Changes to a minibinder against a halobacterial Mrr domain protein

The target was the restriction endonuclease type IV Mrr domain-containing protein from Halobacteria, possibly a single domain of it.

Target sequence: MATAARGRWPRHDSVFRLRPKPPHMRHPADRIAALPDAEFAAFVERLGDVWPEYGATASPVTPDGTVELSLARERPGEEPDRALVRVSRSETTVEAVDDFAVLAAERGLEFAVLATVDEVSSDAAARARAAPVELYDGVGLVALARDADVELPDADVDADSEPES

Starting binder: MSLEELRRELDALGREVRALLREKRRERRRGEGRRRGRSRVRVSREQLRRIRRAARAYARAAETSDDPIAIRRLGVKVKTLLFLIYLVNQ

In silico complex, binder last:
């Protein structure tokens, strides 16, 4: 009399659609790019946790969508160690890499990071390898954030399903 | 040369070459009419010898050290110094 036990568990429609197939999956970097300016600046400020030995101060968002972290670490009896991290929501050009490299070298920064939510061209990547700049594309930026347990913006499903939020 | 001695030498060389770059900028501002002439600011032969010695010391340390964080930070200093030399020579 215990018949059809396997057949008595009908599929839940909600279970088969537990993860709706969004028409356009949004990468975590795209969610960062879509943040309002104040939330983007707050995200970049939290990204300072990647370098916990440094005190970090975030700039306002520039007109071109960039936030800069100024990093400083005191050294007893010596000048402080300084570093810069720039996170951009716009394309990173070879010229942007060159300009940042010059600035980093002239200031004697301990390191300089240039990150973007976007992809980077092979030319920009090649230029950064020859310069004192660490260059991160959107995938690399997300990896940096995850390494330091920095919270990423809400999951794709929520962003896709609620355009007015 | 110890890693700390190498760090100090790279930092000292960095300060020296940055000072040259600042002097080159001042020269250009005063002497803009010297369009065809080359800058008189240059990295000295003695500085170049110290830089090459430091770069070789870094390369040896990178092969033998078990402190990859320290080696990475020294590597950034070497790369920065080479980039500064490039800027001074332009």
């Amino acid at each position: 009399m215990a018949t059809a036990a396997r057949g008595r568990w009908p599929r839940h429609d909600s279970v088969f659609r537990l993860r709706p197939k969004p028409p356009h999956m949004r990468h975590p970097a795209d969610r960062i790019a879509a943040l309002p300016d104040a939330e983007f600046a707050a995200f970049v400020e939290r990204l300072g946790d990647v370098w916990p030995e440094y005190g970090a101060t975030a700039s306002p968002v520039t007109p071109d969508g960039t936030v800069e972290l100024s990093l400083a670490r005191e050294r007893p009896g010596e000048e402080p160690d300084r570093a810069l991290v720039r996170v951009s929501r716009s394309e990173t050009t070879v010229e942007a890499v060159d300009d940042f490299a010059v600035l980093a070298a002239e200031r004697g920064l301990e390191f300089a990071v240039l990150a973007t939510v976007d992809e980077v061209s092979s030319d920009a990547a090649a230029r950064a390898r020859a310069a004192p700049v660490e260059l991160y594309d959107g995938v690399g930026l997300v990896a940096l954030a995850r390494d330091a347990d920095v919270e990423l913006p809400d999951a794709d499903v929520d962003a896709d399903s609620e355009p007015e939020s | 040369m110890s890693l700390e001695e190498l760090r100090r030498e790279l930092d000292a060389l960095g300060r020296e070459v940055r000072a040259l770059l600042r002097e080159k900028r001042r020269e250009r501002r005063r002497g803009e009419g010297r369009r065809r002439g080359r800058s008189r600011v240059r990295v000295s032969r003695e500085q170049l010898r110290r830089i090459r010695r430091a770069a070789r010391a870094y390369a040896r340390a990178a092969e033998t050290s078990d402190d990859p964080i320290a080696i990475r930070r020294l590597g950034v200093k070497v790369k920065t110094l080479l980039f500064l030399i490039y800027l001074v020579n332009q």

All structures and binding outcomes described here were predicted by computation, and none was measured.

The first candidate carried L84Q in the binder's third helix, where the leucine rested against target A105. The change was expected to reduce affinity sharply, and the binder could no longer be placed reliably on the target. An alanine's methyl group offers an amide no hydrogen-bonding partner, so glutamine probably gave up a hydrophobic contact for nothing.

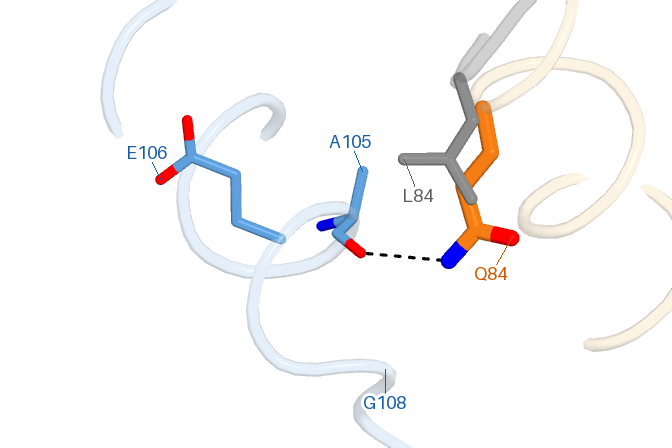
L84Q near target A105, E106 and G108, with the old side chain gray, the new one orange and target residues blue. Only one of the repeated predictions is pictured each time, with dashes for its possible hydrogen bonds; the description keeps to bonds found in a majority of the models.

L84W replaced the same leucine, beside target A105, with a large aromatic residue. Predicted affinity again fell steeply, with no dependable binding arrangement. Together with the glutamine result, this suggested that the site needed a side chain both nonpolar and of the right size.

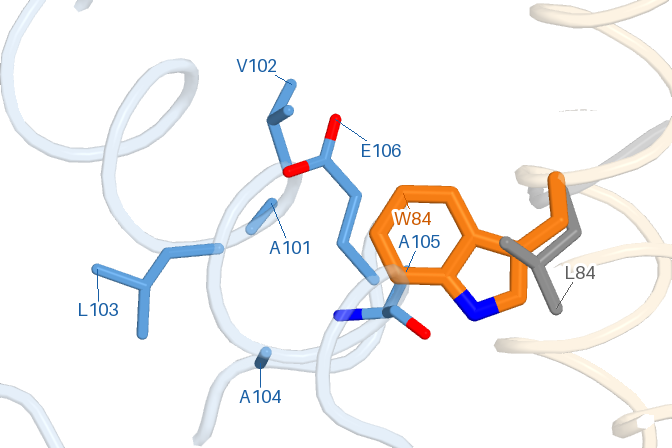
L84W overlaid on the parent's pose, beside target residues A101 to E106.

Next came F83Y with L84K. Binder F83 lay across target A101, V102, A105, A131 and P132, while L84 met A105. The pair was expected to reduce affinity greatly and left the binder's position uncertain. A hydroxyl and a charge may both have been costly on this nonpolar surface, though their effects could not be separated.

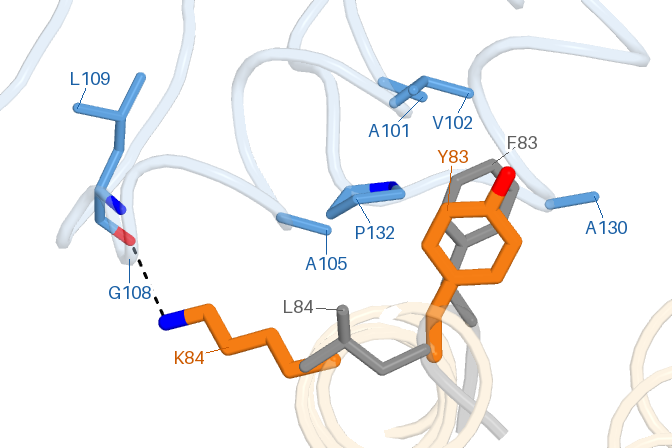
F83Y and L84K with target A101, V102, A105 and P132.

R7P and L87R changed opposite ends of the binder. R7, in the first helix, formed a salt bridge with target E78 while lying near the like-charged R75, and L87 touched target V102. A large reduction in affinity was predicted. P7 made no lasting contact and R87 still leaned on V102. Binder R18 gained a hydrogen bond to the target's A105 backbone, while K79 lost one to the R129 backbone. Proline may have disturbed the helix, or arginine may have been a poor neighbor for valine.

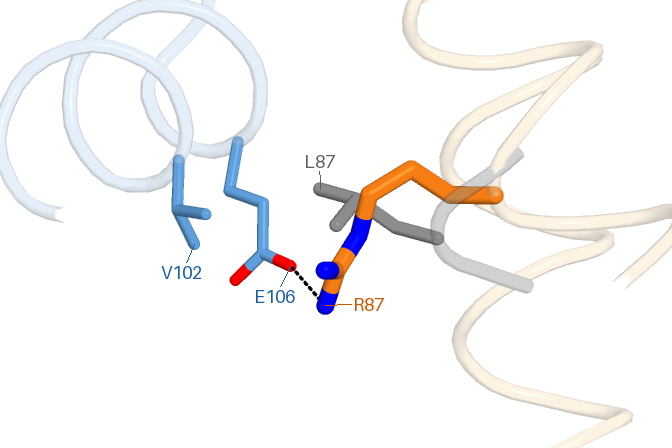
L87R beside target V102 and E106.

K77S and T80E altered the third helix, where K77 paired with target E110 and T80 sat against target A105. This candidate was expected to reduce affinity severely and had no trustworthy placement. Serine could not preserve the salt bridge, and glutamate brought negative charge to a nonpolar spot near E110. Either could have been responsible.

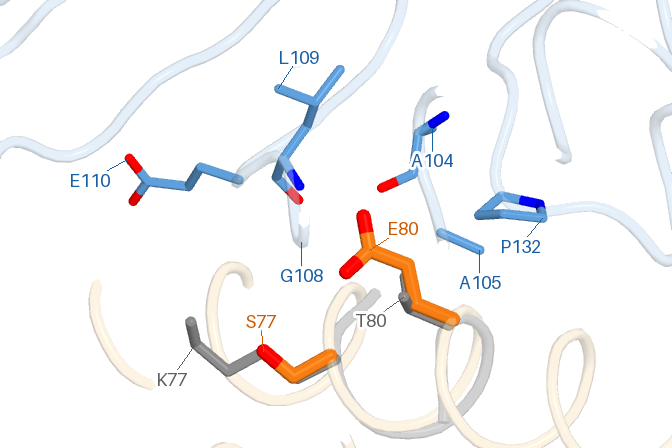
T80E and K77S with target A105, G108, L109 and E110.

Another candidate combined V76N with K79W. Binder V76 only grazed target E110, whereas K79 lay along A131 and P132 and hydrogen-bonded to the backbone of R129 and A131. The changes were expected to reduce affinity. N76 bonded to the E110 backbone, and W79 covered A130, A131 and P132, keeping the A131 bond but not the one to R129. Binder F83 also lost touch with A131, so the tryptophan may have crowded its neighbor.

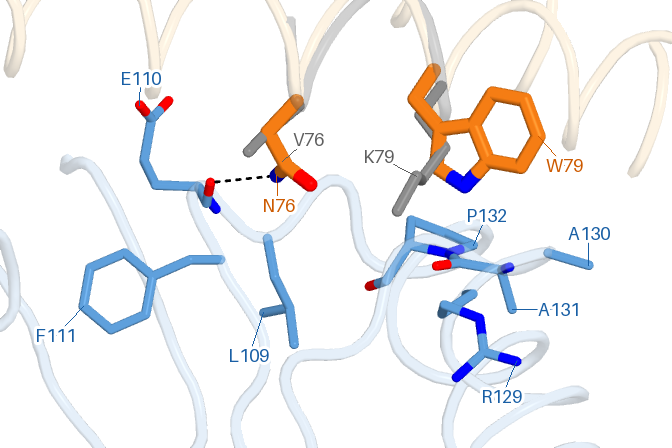
K79W and V76N with target E110 and the stretch from R129 to P132.

F83W and L87I were tried together, at the phenylalanine spanning the target's A101, V102, A105, A131 and P132 and the leucine touching V102. Predicted affinity went down. I87 kept the V102 contact, and W83 added a hydrogen bond to the A130 backbone but no longer reached A105. The larger ring perhaps fitted the patch less well, although the isoleucine could also have contributed.

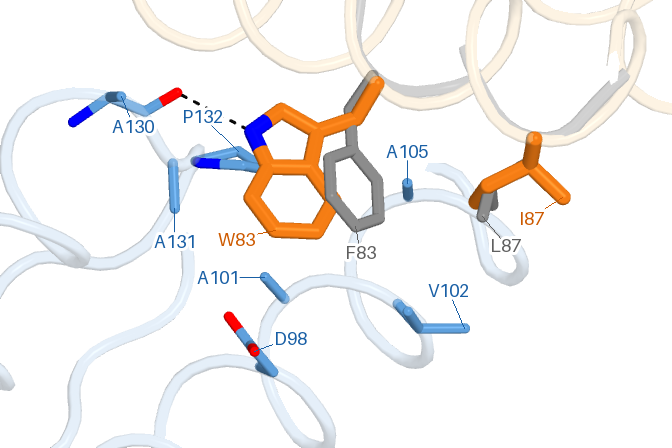
F83W and L87I, with the parent overlaid on the new pose, near target A101, V102, A105, A130 and P132.

L21N and K77Y replaced a first-helix leucine that brushed target E106 and the lysine paired with target E110. They were expected to reduce affinity. N21 held no persistent contact, while Y77 lay against E110 and hydrogen-bonded to it. Salt bridges from binder R7, R72 and R73 to target E78, E134 and E53, respectively, also disappeared. A neutral hydrogen bond probably did not make up for the lost charge pairing.

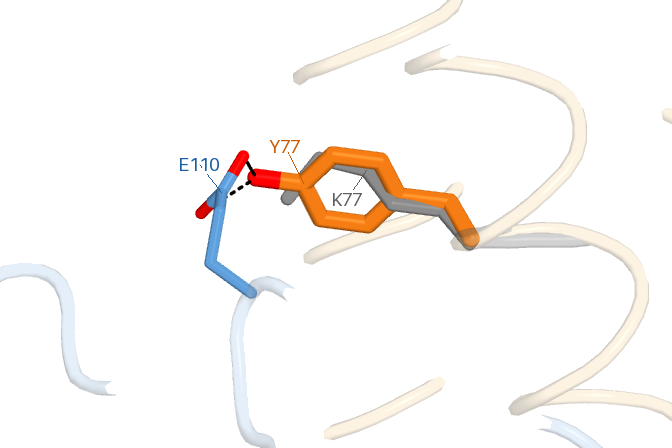
K77Y beside target E110.

D11N was paired with A55T. Binder D11, in the first helix, sat close to the similarly negative target E110, and A55, in the second, had no regular contact with the target. This candidate was expected to enhance affinity and became the parent. Neither new residue engaged the target consistently, but binder R7 now rested against target R75. Relief of repulsion from E110 was the likeliest explanation, though neither change was tested alone.

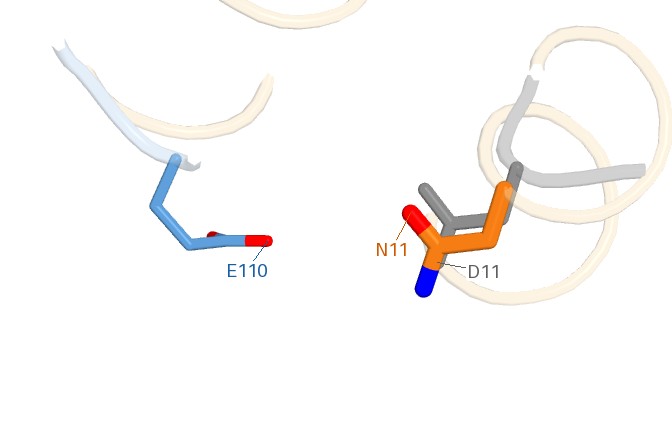
D11N near target E110.

On this parent, R7S and L84F replaced the arginine that met target R75 and E78 and the leucine on target A105. The prediction was a large reduction in affinity, with no settled position for the binder. That agreed with the earlier intolerance of bulk at position 84, but serine may have shared the blame.

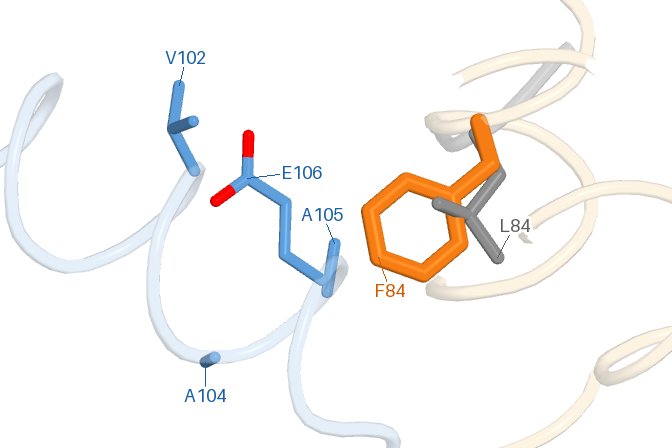
L84F overlaid on the parent's pose, near target V102, A105 and E106.

R7E and R25F removed first-helix arginines that formed salt bridges with target E78 and E106, respectively. Affinity was expected to drop sharply, and the complex could not be modelled with confidence. Neither replacement could keep its bridge, and E7 may have been repelled by the target's nearby E78 and E110.

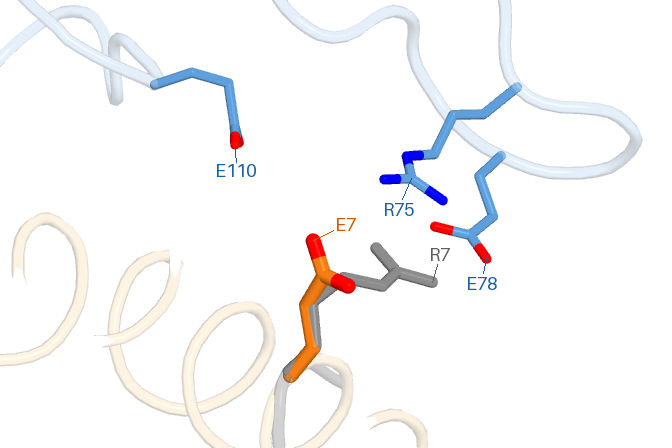
R7E overlaid on the parent's pose, with target R75, E78 and E110.

V76F enlarged a third-helix residue that only skimmed target E110 and F111. It was expected to enhance affinity and was carried forward in the new parent. The ring settled against target E110, F111, A112, P132 and E134, apparently covering strand and loop surface that valine was too short to reach. Binder R18 gained a hydrogen bond to the A105 backbone, while binder R73 lost its bridge to target E53.

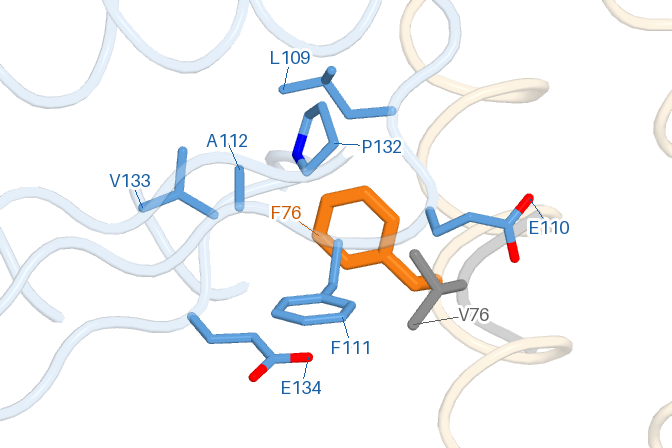
V76F with target E110, F111, A112, P132 and E134.

R25Y exchanged the binder arginine paired with target E106 for tyrosine. Predicted affinity was essentially unchanged, and the parent was kept. Y25 hydrogen-bonded to E106, while binder R18 lost its bond to the A105 backbone. A neutral donor seemed sufficient here.

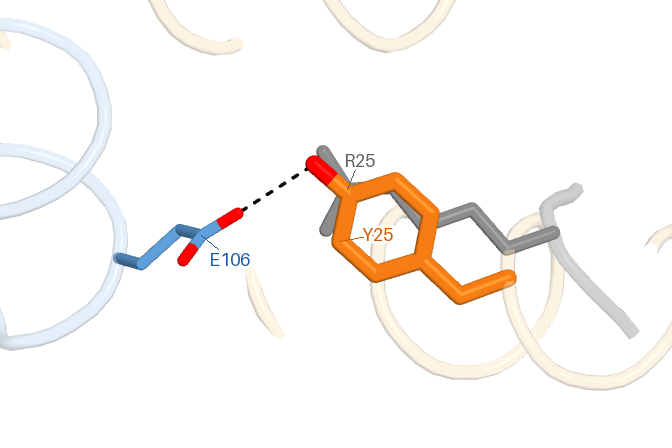
R25Y beside target E106.

E63R reversed a charge in the binder's second helix, at a position with no sustained target contact. It was expected to leave affinity about the same and was not adopted. The arginine did not engage the target either, suggesting that it was too distant for its charge to matter.

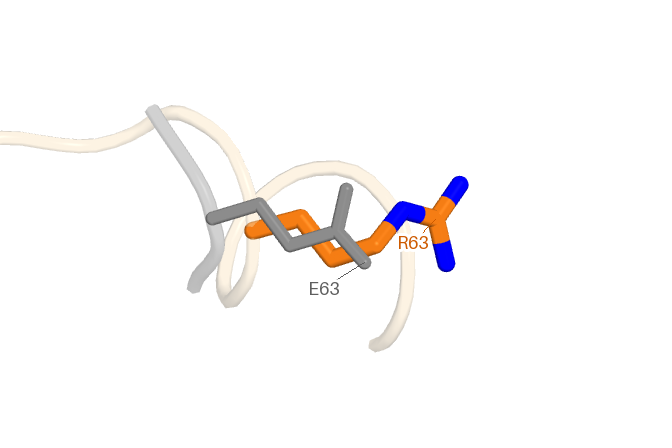
E63R, with no target residue near enough to show.

F76I replaced the binder ring lying on target E110, F111, A112, P132 and E134. This was expected to reduce affinity. Isoleucine retained only F111, and binder R18 lost its backbone bond to A105. Binder R73 recovered its bridge to target E53 but also approached the target's own R73. As with valine, a branched aliphatic side chain seemed to lack the ring's reach.

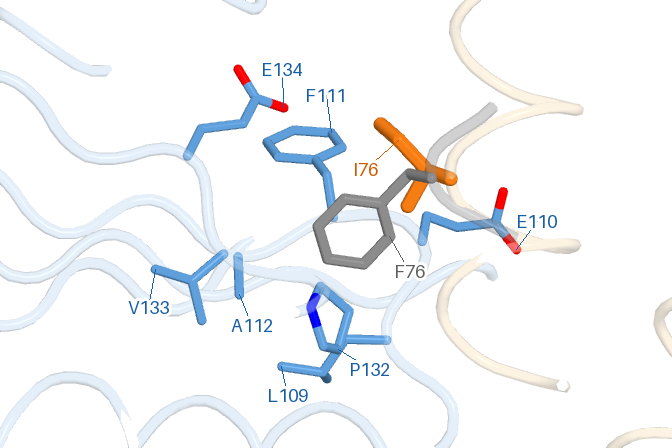
F76I with target E110, F111, A112, P132 and E134.

R7H changed the binder arginine that touched target R75 and paired with E78. No appreciable shift in affinity was predicted, so the parent stayed. H7 hydrogen-bonded to target E110 instead, and binder K77 gained contact with E110 and bonds to the G108 and L109 backbone. These contacts, along with less like-charge proximity at binder positions 4 and 7, may have offset the missing salt bridge.

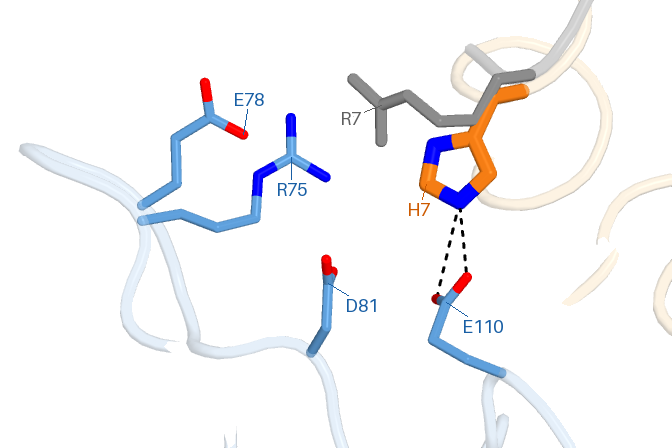
R7H with target R75, E78 and E110.

R25Y was then combined with R26A. Binder R25 paired with target E106, while R26 had no stable contact. The expected affinity matched the parent's closely, and the pair was not kept. The contacts shifted as with R25Y alone, and A26 stayed clear of the target, so R26 appeared dispensable.

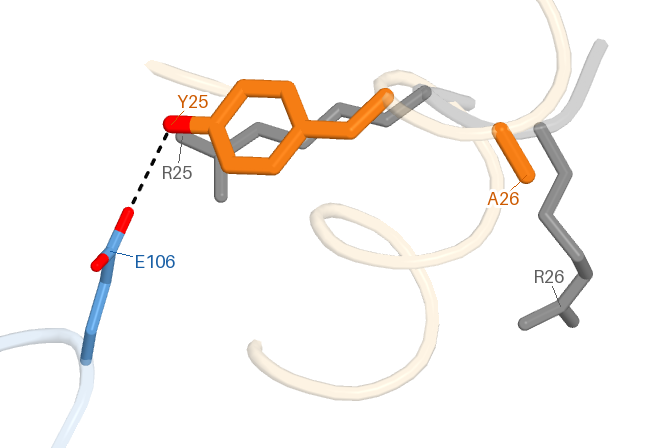
R25Y and R26A near target E106.

P68A replaced a proline in the binder's third helix that made no consistent target contact. It was expected to have little effect on affinity, and the parent remained. Alanine likewise stayed out of the interface.

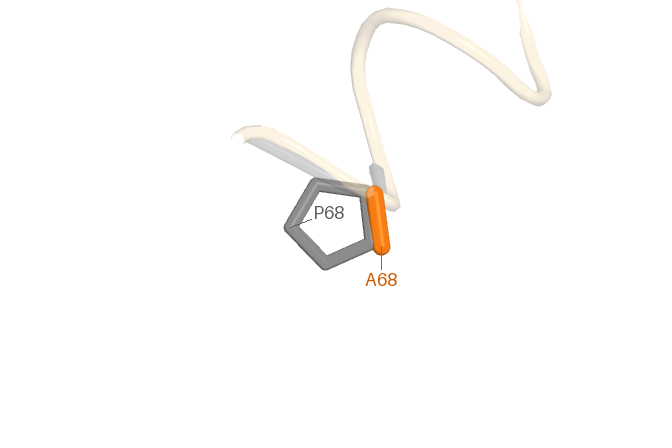
P68A, with no target residue within drawing range.

The best design carried D11N, A55T and V76F. Its interface was modelled with confidence, and its predicted affinity was far higher than the starting binder's.

Final binder: MSLEELRRELNALGREVRALLREKRRERRRGEGRRRGRSRVRVSREQLRRIRRATRAYARAAETSDDPIAIRRLGFKVKTLLFLIYLVNQ

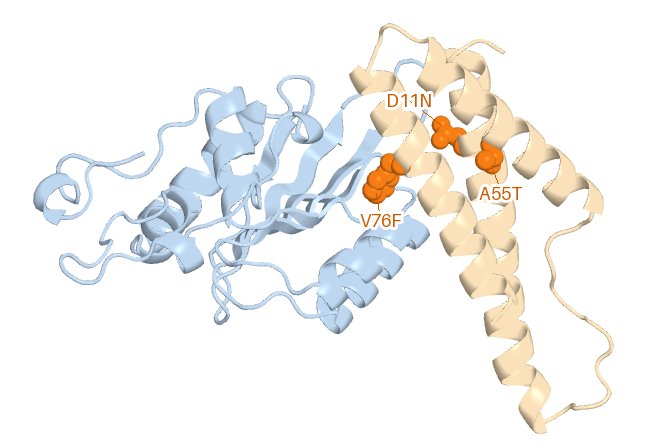
The final complex, with the target pale blue, the binder pale orange and the side chains changed from the start as orange spheres.

The predictions favored an interface carried by nonpolar contacts from the binder's third helix. Position 76 did best with phenylalanine, reaching across target F111, A112 and P132. F83 spanned the A101, V102 and A105 helix and the A131 and P132 loop, with T80 and L84 also on A105. Leucine at 84 was especially worth keeping, since every candidate with a polar, charged or aromatic residue there was predicted to bind far more weakly. Candidates that put tyrosine or tryptophan at 83, or glutamate at 80, also lost predicted affinity, though each carried a second change.

Around that core, the predictions favored positive or hydrogen-bonding partners for the target's glutamates: R72 at E134, K77 at E110, arginine or tyrosine at 25 for E106, and arginine or histidine at 7. K79 suited the backbone around target A131. Paired changes suggested keeping position 11 neutral and avoiding acidic residues near target E110 and E78. The substitutions tried at binder positions 26, 63 and 68 made little predicted difference.